# An antibody Fv interface with bacterial initiation factor IF-1

The target was bacterial translation initiation factor IF-1: MAKKDGAIEVEGRVIEPLPNAMFRIELENGHKVLAHISGKMRQHYIRILPEDRVVVELSPYDLSRGRIVYRYK

The starting binder was an antibody Fv: VH: EVQLVQSGAEVKKPGSSVKVSCKASGGTFRDDVISWVRQAPGQGLEWMGVIYPIFDITNYAQKFQGRVTITADESTSTAYMELSSLRSEDTAVYYCARRTDKSLLFDSWGQGTLVTVSS VL: NFMLTQPHSVSESPGKTVTISCTRSSGSIDPKELQWYQQRPGSAPTTVIYEGSKRPSGVPDRFSGSIDSSSNSASLTISGLKTEDEADYYCQSYDKSTHYAVFGGGTKLTVL

Folding the sequences together gives this model.
Amino acid sequence: MAKKDGAIEVEGRVIEPLPNAMFRIELENGHKVLAHISGKMRQHYIRILPEDRVVVELSPYDLSRGRIVYRYK
Amino acid sequence: EVQLVQSGAEVKKPGSSVKVSCKASGGTFRDDVISWVRQAPGQGLEWMGVIYPIFDITNYAQKFQGRVTITADESTSTAYMELSSLRSEDTAVYYCARRTDKSLLFDSWGQGTLVTVSS
Amino acid sequence: NFMLTQPHSVSESPGKTVTISCTRSSGSIDPKELQWYQQRPGSAPTTVIYEGSKRPSGVPDRFSGSIDSSSNSASLTISGLKTEDEADYYCQSYDKSTHYAVFGGGTKLTVL
């Protein structure tokens, strides 16, 4: 699990899409989070599909919520 | 109500290490966010670092990077702080403090553990 | 990196009002990240104000908190001072880039 300077970044698997460009993600430890796609990825029209492997940046203020900042090919 | 109970006072020689424990009760430890904060005699509060037990992720103040290790054991609901290469200026009361994953408030503090570093 | 600057000490008579300031050196002060703790000698800190102005259950309403955006500061105000209020008071916030907790230097309140 890689950690950027000052950020909590974790890897996970997309379980399902939700309304408003939100997604349910299962992390490697079984923890489930709700994440939105990052503005940069949204700007580039990156599609997120079930079973995609992603990196999620978690809110230190609410560890059940985050944003998707990367999608593996 | 969450309670944090820390291990007892320690006297250490310079160059050694100390490991302080912080046992939580009355809550869900996995979801707690545990910080360590120290206070030298007559001085203010100094944040040392934090652990997120649910992810086993830590974040250390730059001053302590390389000397501090914070760990958590979910099975015993206990966090640990180990400080190595002790010097006399590490003499302080060491507190664990917790917040929930939904708040930035340290709403529970351990009673403190005095660590004295002297030759 | 930023500092939270507090006066080293303040004093006031019982029944009067005191205000303790907490000024942030860089970046805007955010009420949602701003706490005040009371520490009596030999004891762990306890919360008197969180999120800039909110009181935990059990804290008397004579404790209040406020934010002044123009001076980039927070204030803890204690009215109707009692001798039991004599303690050290710390403000605390967070660095948004590192997520470090940052404490002010502390203020010793003496009630004379």

The site combined strand residues of IF-1 (Ile8, Glu9, Val10, Leu27, His31 and Leu58) with loop residues (Asp5 to Ala7, Asn29, and Pro60 to Leu63). Binder residues are marked HC for the heavy chain or LC for the light chain, and unmarked residues belong to the target. Numbering is sequential along each chain and follows no antibody scheme. All structures and binding effects were computed, not measured. Each trial modified the best design so far, called the incumbent.

## The CDR-H2 patch and the target's Tyr61 loop

Trial 1 changed HC tyrosine 52 to proline, in CDR-H2, and ranked far lower than the starting design. The tyrosine had rested against Ile8 and Leu63, whereas the variant could not be placed reliably on the target. Proline probably removed that aromatic cover and may also have distorted the loop.

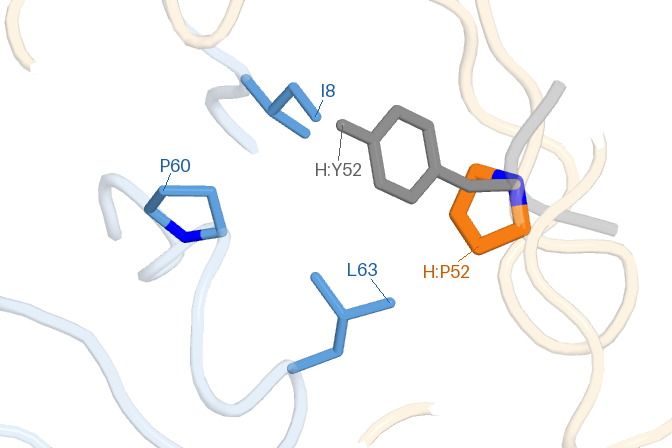
HC tyrosine 52 to proline, with the old side chain in gray, the new one in orange, and target Ile8, Pro60 and Leu63 in blue. These views use one predicted model apiece and draw its polar contacts as dashes; some don't hold up in repeat predictions, and the text doesn't count them.

Trial 2 paired HC isoleucine 54 to histidine (CDR-H2) with LC threonine 98 to asparagine (CDR-L3), and predicted affinity was much lower. HC Ile54 had lain against His31 and made a backbone hydrogen bond to Asn29, while LC Thr98 only grazed Gly6. No dependable complex emerged, but the more engaged HC position seemed the likelier cause.

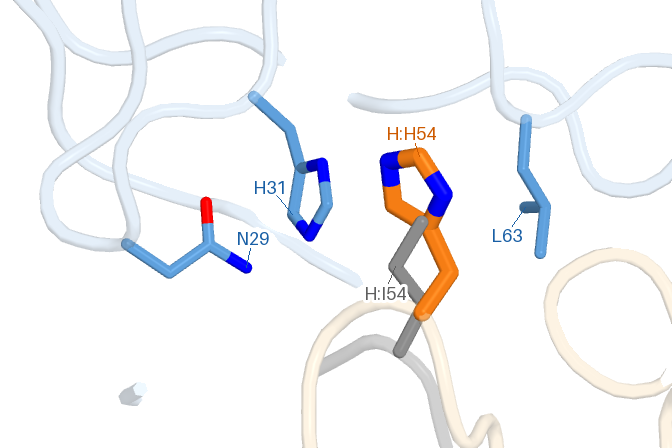
HC isoleucine 54 to histidine, beside target Asn29, His31 and Leu63.

In trial 3, HC phenylalanine 55 to arginine (CDR-H2) and HC lysine 102 to valine (CDR-H3) were together predicted to be strongly deleterious. The phenylalanine had nestled among Leu27, Asn29, His31, Leu58 and Leu63, and the lysine had formed a salt bridge with Asp62. The new binding mode was uncertain. Putting charge into a largely nonpolar patch and removing an ion pair could both have been costly.

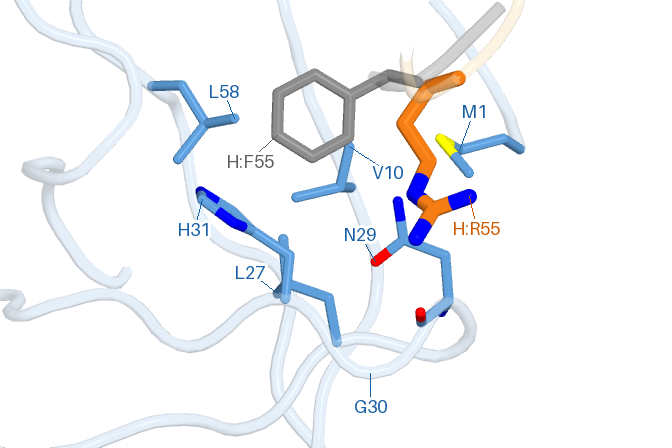
HC phenylalanine 55 to arginine, overlaid on the earlier pose, near target Val10, Leu27, His31 and Leu58.

Trial 4, LC glutamate 33 to alanine in CDR-L1, was predicted to be neutral. A hydrogen bond to Tyr61 gave way to marginal contact, while LC Lys96 came to lie against that tyrosine, perhaps compensating. The bond appeared dispensable, although the mutation was not kept.

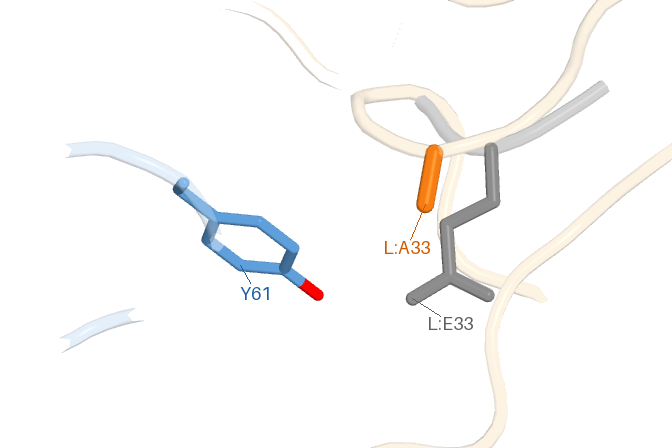
LC glutamate 33 to alanine, beside target Tyr61.

Changing HC phenylalanine 55 to threonine in trial 5 was predicted to diminish binding greatly. The model gave no trustworthy arrangement of the complex. Threonine is small and partly polar, and presumably could not span the surface from Leu27 to Leu63 as the ring had. Replacing the ring was thus damaging even without introducing a charge.

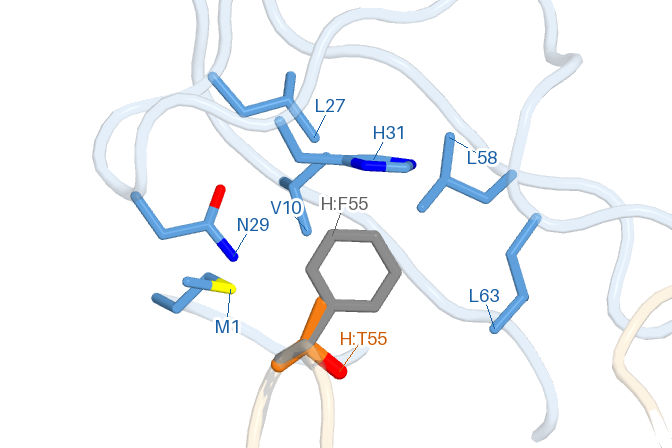
HC phenylalanine 55 to threonine, overlaid on the earlier pose, near target Leu27, His31, Leu58 and Leu63.

Trial 6 combined HC arginine 99 to leucine with HC serine 103 to lysine, both in CDR-H3, and ranked lower. The arginine had donated a hydrogen bond to the Pro60 backbone, which a leucine side chain cannot do, and the serine had just brushed Tyr61. Loss of that bond was a plausible cause, but the variant's placement was unreliable and the mutations were not separated.

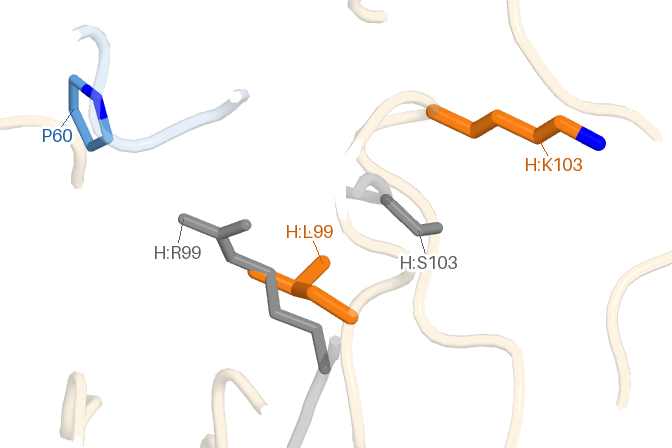
HC arginine 99 to leucine and HC serine 103 to lysine, near target Pro60.

## The strand around Glu9 and the CDR3 loops

Trial 7 changed HC isoleucine 57 to lysine, in CDR-H2, and ranked higher, replacing the starting design as the incumbent. The isoleucine had leaned on Met1 and Lys3 at the target's N terminus, whereas the lysine lightly touched Ile8, Glu9 and Val10. A positive charge may have been better suited to the neighbourhood of acidic Glu9, although such faint contacts did not fully explain the gain.

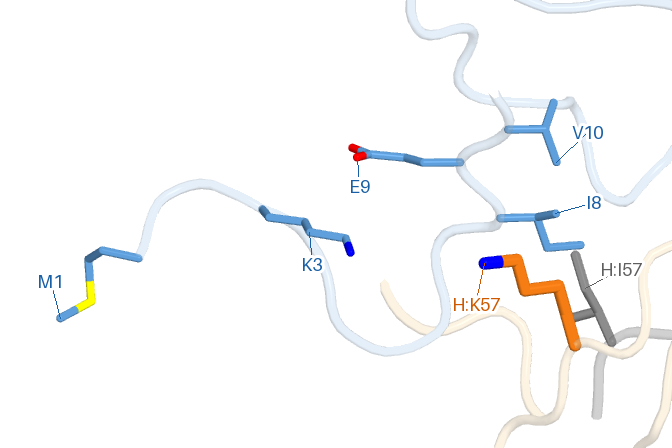
HC isoleucine 57 to lysine, with target Met1, Lys3, Ile8, Glu9 and Val10.

In trial 8, HC aspartate 101 to proline (CDR-H3) and LC histidine 99 to asparagine (CDR-L3) were predicted to boost binding, and both were carried forward. The proline preserved the packing and main-chain hydrogen bond with Leu63. The asparagine exchanged contact with Pro60 for contact with Gly6, including a hydrogen bond to its backbone. Elsewhere, HC Lys57 bonded to the Glu9 backbone and LC Tyr94 met Pro60, while HC Lys102 lost a hydrogen bond to Ser64.

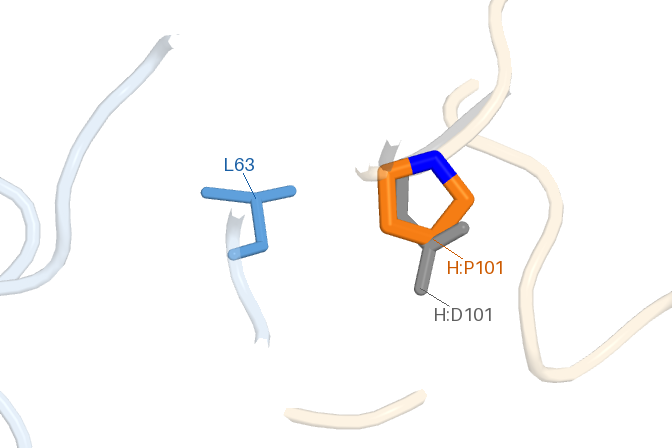
HC aspartate 101 to proline, beside target Leu63.

Trial 9 reverted HC proline 101 to aspartate, which was predicted to be harmful. The Leu63 contacts persisted and HC Lys102 regained Ser64, but HC Leu104 parted from Pro60 and LC Lys32 from Tyr61. This reversal isolated a contribution from the proline, which may have held CDR-H3 in a favorable shape or avoided placing a charge beside Leu63.

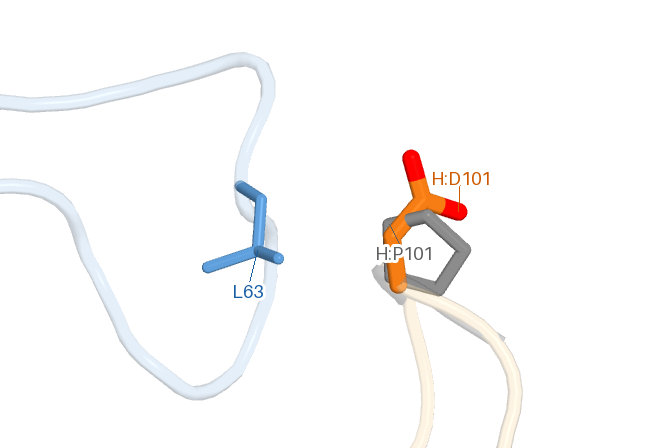
HC proline 101 to aspartate, beside target Leu63.

Trial 10 introduced HC serine 103 to glycine, LC lysine 32 to arginine, LC asparagine 99 to histidine and LC alanine 101 to phenylalanine. Predicted affinity was higher, and this variant became the incumbent. HC Gly103 formed a main-chain hydrogen bond with Tyr61, which the serine had scarcely reached, possibly because glycine allows more backbone conformations. In CDR-L1, LC Arg32 kept the contact with Tyr61.

In CDR-L3, LC His99 gave up the hydrogen bond to Gly6 but lay against Gly6 and Ala7, and LC position 101 had no consistent target contact before or after. HC Phe55 also gained contact with Ile8. No single mutation could be credited.

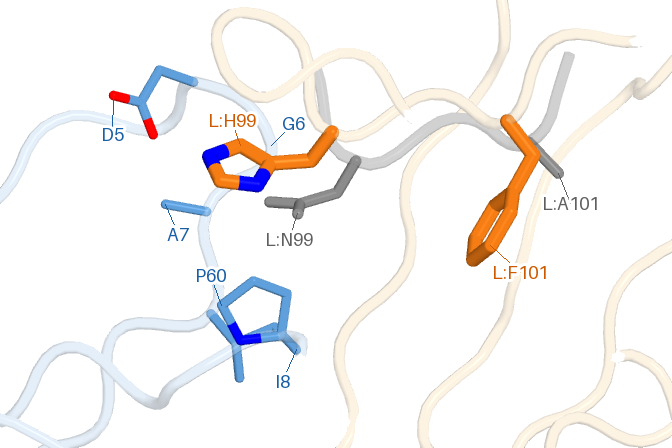
LC asparagine 99 to histidine and LC alanine 101 to phenylalanine, with target Asp5 to Ile8 and Pro60.

Trial 11, HC proline 101 to leucine with LC arginine 32 to leucine, ranked about level with the incumbent, which was retained. The proline by then only skimmed Asp62 and Leu63, whereas HC Leu101 packed against Leu63 and shared a backbone hydrogen bond with it. LC Leu32 still met Tyr61, and HC Lys57 gained contact with Ile8. Neither the proline's rigidity nor the arginine's charge appeared essential in this combination.

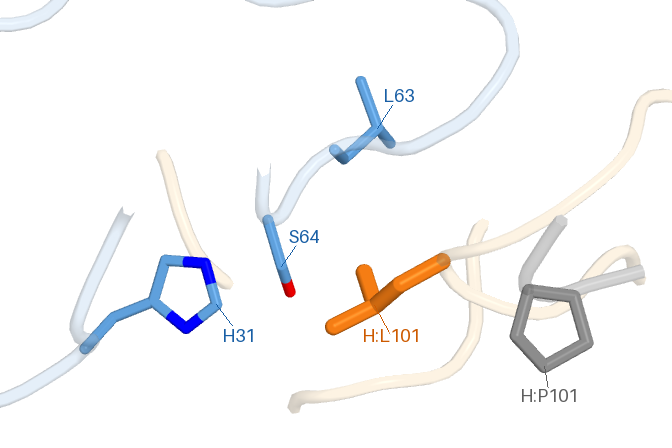
HC proline 101 to leucine, near target His31, Leu63 and Ser64.

Trial 12 brought together HC lysine 57 to tyrosine, HC arginine 99 to phenylalanine, LC arginine 32 to methionine and LC tyrosine 94 to aspartate (CDR-L3). The set was predicted to be severely deleterious, and no convincing complex was obtained. The HC mutations removed side chains that had bonded to the Glu9 and Pro60 backbones, and the LC mutations replaced those lying against Tyr61 and Pro60. Each also made the binder less positive, which may have been unfavorable near Glu9 and Asp62.

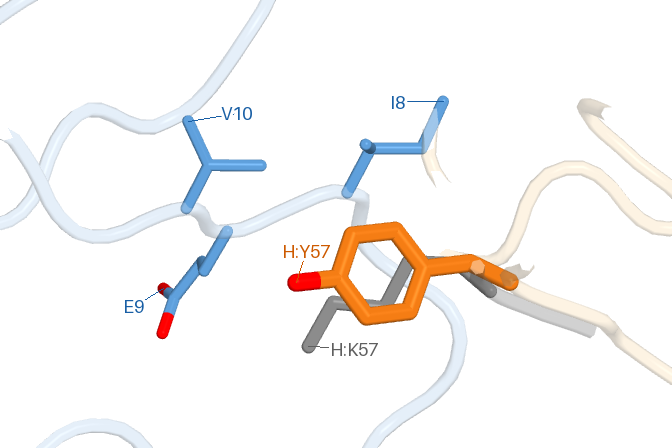
HC lysine 57 to tyrosine, overlaid on the earlier pose, with target Ile8, Glu9 and Val10.

## The hydrophobic face and its rim

With HC phenylalanine 55 to isoleucine and HC asparagine 59 to leucine, both in CDR-H2, trial 13 ranked lower. The isoleucine reached Val10 and Leu58 but lost the ring's contacts with Ile8, Leu27, His31 and Leu63. HC Leu59 settled against Ala7, where the asparagine had only grazed Gly6, and LC His99 shifted from Gly6 to Ile8. The new packing apparently failed to offset the reduced coverage.

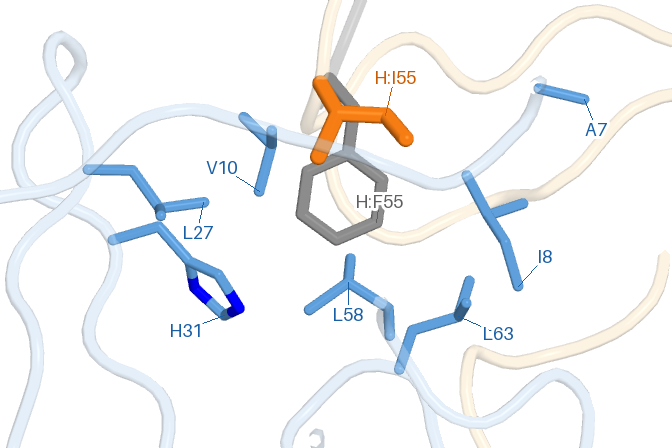
HC phenylalanine 55 to isoleucine, among target Ile8, Val10, Leu27, His31, Leu58 and Leu63.

In trial 14, HC isoleucine 54 to asparagine and HC leucine 104 to isoleucine (CDR-H3) were predicted to diminish binding. The asparagine kept the backbone bond to Asn29 and replaced packing against His31 with hydrogen bonds to both residues. However, HC Phe55 lost Leu27 and His31, HC Lys57 lost its bond to Glu9, and HC Ile104 sat more loosely on Pro60 and Tyr61, although LC Lys96 reached Tyr61. The added hydrogen bonds seemed not to repay these losses.

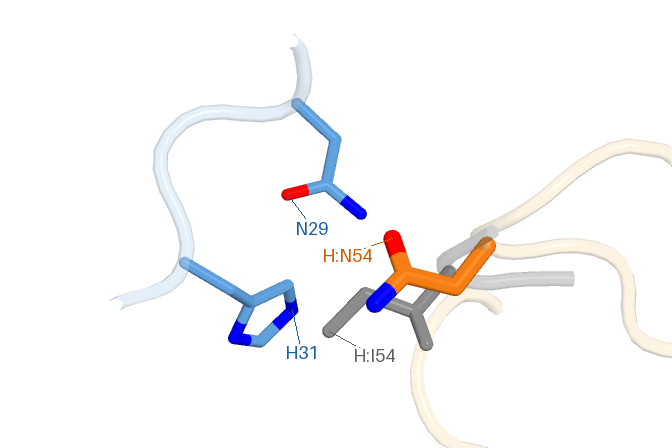
HC isoleucine 54 to asparagine, beside target Asn29 and His31.

Trial 15 combined HC arginine 99 to leucine, HC lysine 102 to asparagine, HC leucine 104 to isoleucine and LC arginine 32 to methionine, and predicted affinity was far lower. HC Leu99 lost the arginine's hold on Pro60 and Leu63, and LC Met32 no longer engaged Tyr61. HC Asn102 made only glancing contact with Tyr61 and Asp62, while HC Ile104 kept Tyr61 but lost Pro60. The penalty probably reflected loosening along this whole target loop.

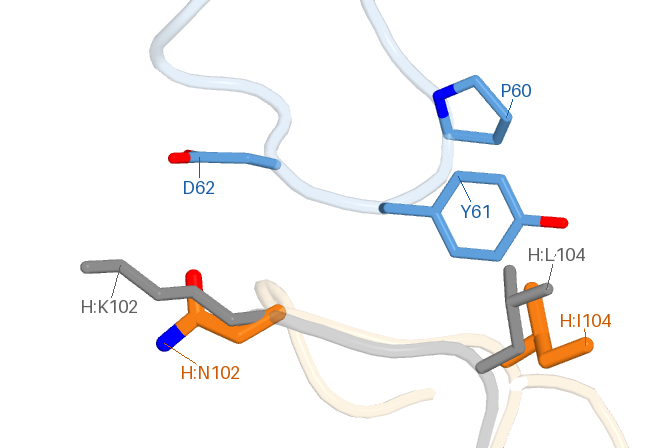
HC leucine 104 to isoleucine and HC lysine 102 to asparagine, with target Pro60, Tyr61 and Asp62.

The mutations of trial 16, LC threonine 98 to asparagine and LC histidine 99 to asparagine, were predicted to be harmless but were not adopted. LC position 98 remained at the fringe of Asp5 and Gly6. LC Asn99 stayed against Gly6 and traded contact with Ala7 for a hydrogen bond to the Gly6 backbone, apparently an even exchange.

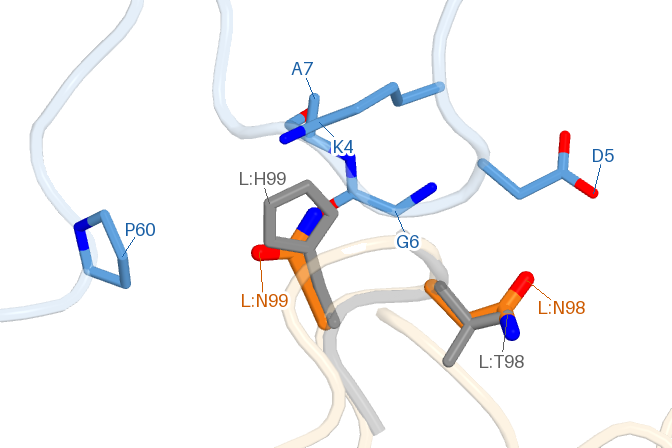
LC histidine 99 to asparagine and LC threonine 98 to asparagine, near target Lys4 to Ala7 and Pro60.

Trial 17 changed HC tyrosine 52 to methionine and LC arginine 32 to phenylalanine, and ranked far lower. The methionine retained Ile8 but lost Leu63, and the phenylalanine did not maintain contact with Tyr61. Together with trial 1, this suggested that HC position 52 needed a broad ring to bridge Ile8 and Leu63, though the LC mutation may have shared the blame.

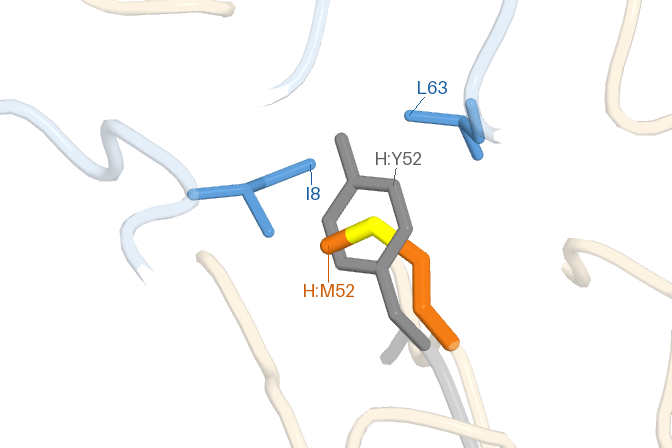
HC tyrosine 52 to methionine, with target Ile8 and Leu63.

Trial 18, HC phenylalanine 55 to leucine, was predicted to be deleterious. Like isoleucine, leucine held only Val10 and Leu58. HC Asn59 gained Ala7, and LC His99 again moved from Gly6 to Ile8. Because this mutation stood alone, it indicated that hydrophobicity was insufficient here, and that the ring's size and flatness probably mattered.

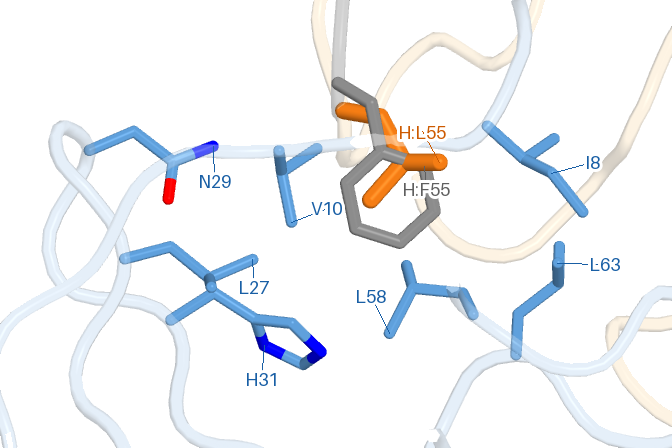
HC phenylalanine 55 to leucine, among target Ile8, Val10, Leu27, His31, Leu58 and Leu63.

## The interface as a whole

The best design overall came from trial 10: VH: EVQLVQSGAEVKKPGSSVKVSCKASGGTFRDDVISWVRQAPGQGLEWMGVIYPIFDKTNYAQKFQGRVTITADESTSTAYMELSSLRSEDTAVYYCARRTPKGLLFDSWGQGTLVTVSS VL: NFMLTQPHSVSESPGKTVTISCTRSSGSIDPRELQWYQQRPGSAPTTVIYEGSKRPSGVPDRFSGSIDSSSNSASLTISGLKTEDEADYYCQSYDKSTHYFVFGGGTKLTVL

It ranked far higher than the start and had a confidently predicted interface. It differed by HC Lys57, HC Pro101, HC Gly103, LC Arg32 and LC Phe101, with LC position 99 having returned to histidine.

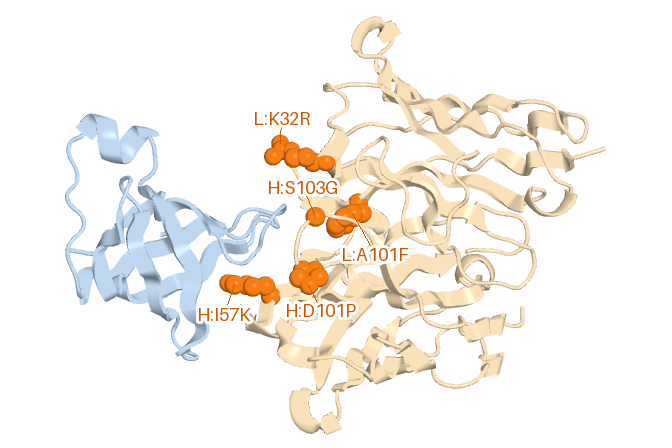
The final complex, with the target in pale blue, the binder in pale orange and side chains that differ from the start as orange spheres.

The predictions favored aromatic cover of the target's hydrophobic face, with HC Phe55 spanning the patch around Val10, Leu27 and Leu58, and HC Tyr52 bridging Ile8 and Leu63. Beside them, they preferred nonpolar HC Ile54 against His31 and positively charged HC Lys57 near Glu9.

Along the loop from Pro60 to Leu63, they favored HC Arg99 as a hydrogen-bond donor, HC Lys102 beside Asp62, flexible HC Gly103, and HC Leu104 and LC Tyr94 for packing, although this evidence came from combined mutations. Proline was preferred to aspartate at HC position 101, where leucine also appeared acceptable, and LC positions 33, 98 and 99 tolerated some change. The predictions argued against shrinking or charging the CDR-H2 aromatics, making HC position 99 nonpolar, and accepting new hydrogen bonds at the expense of established packing.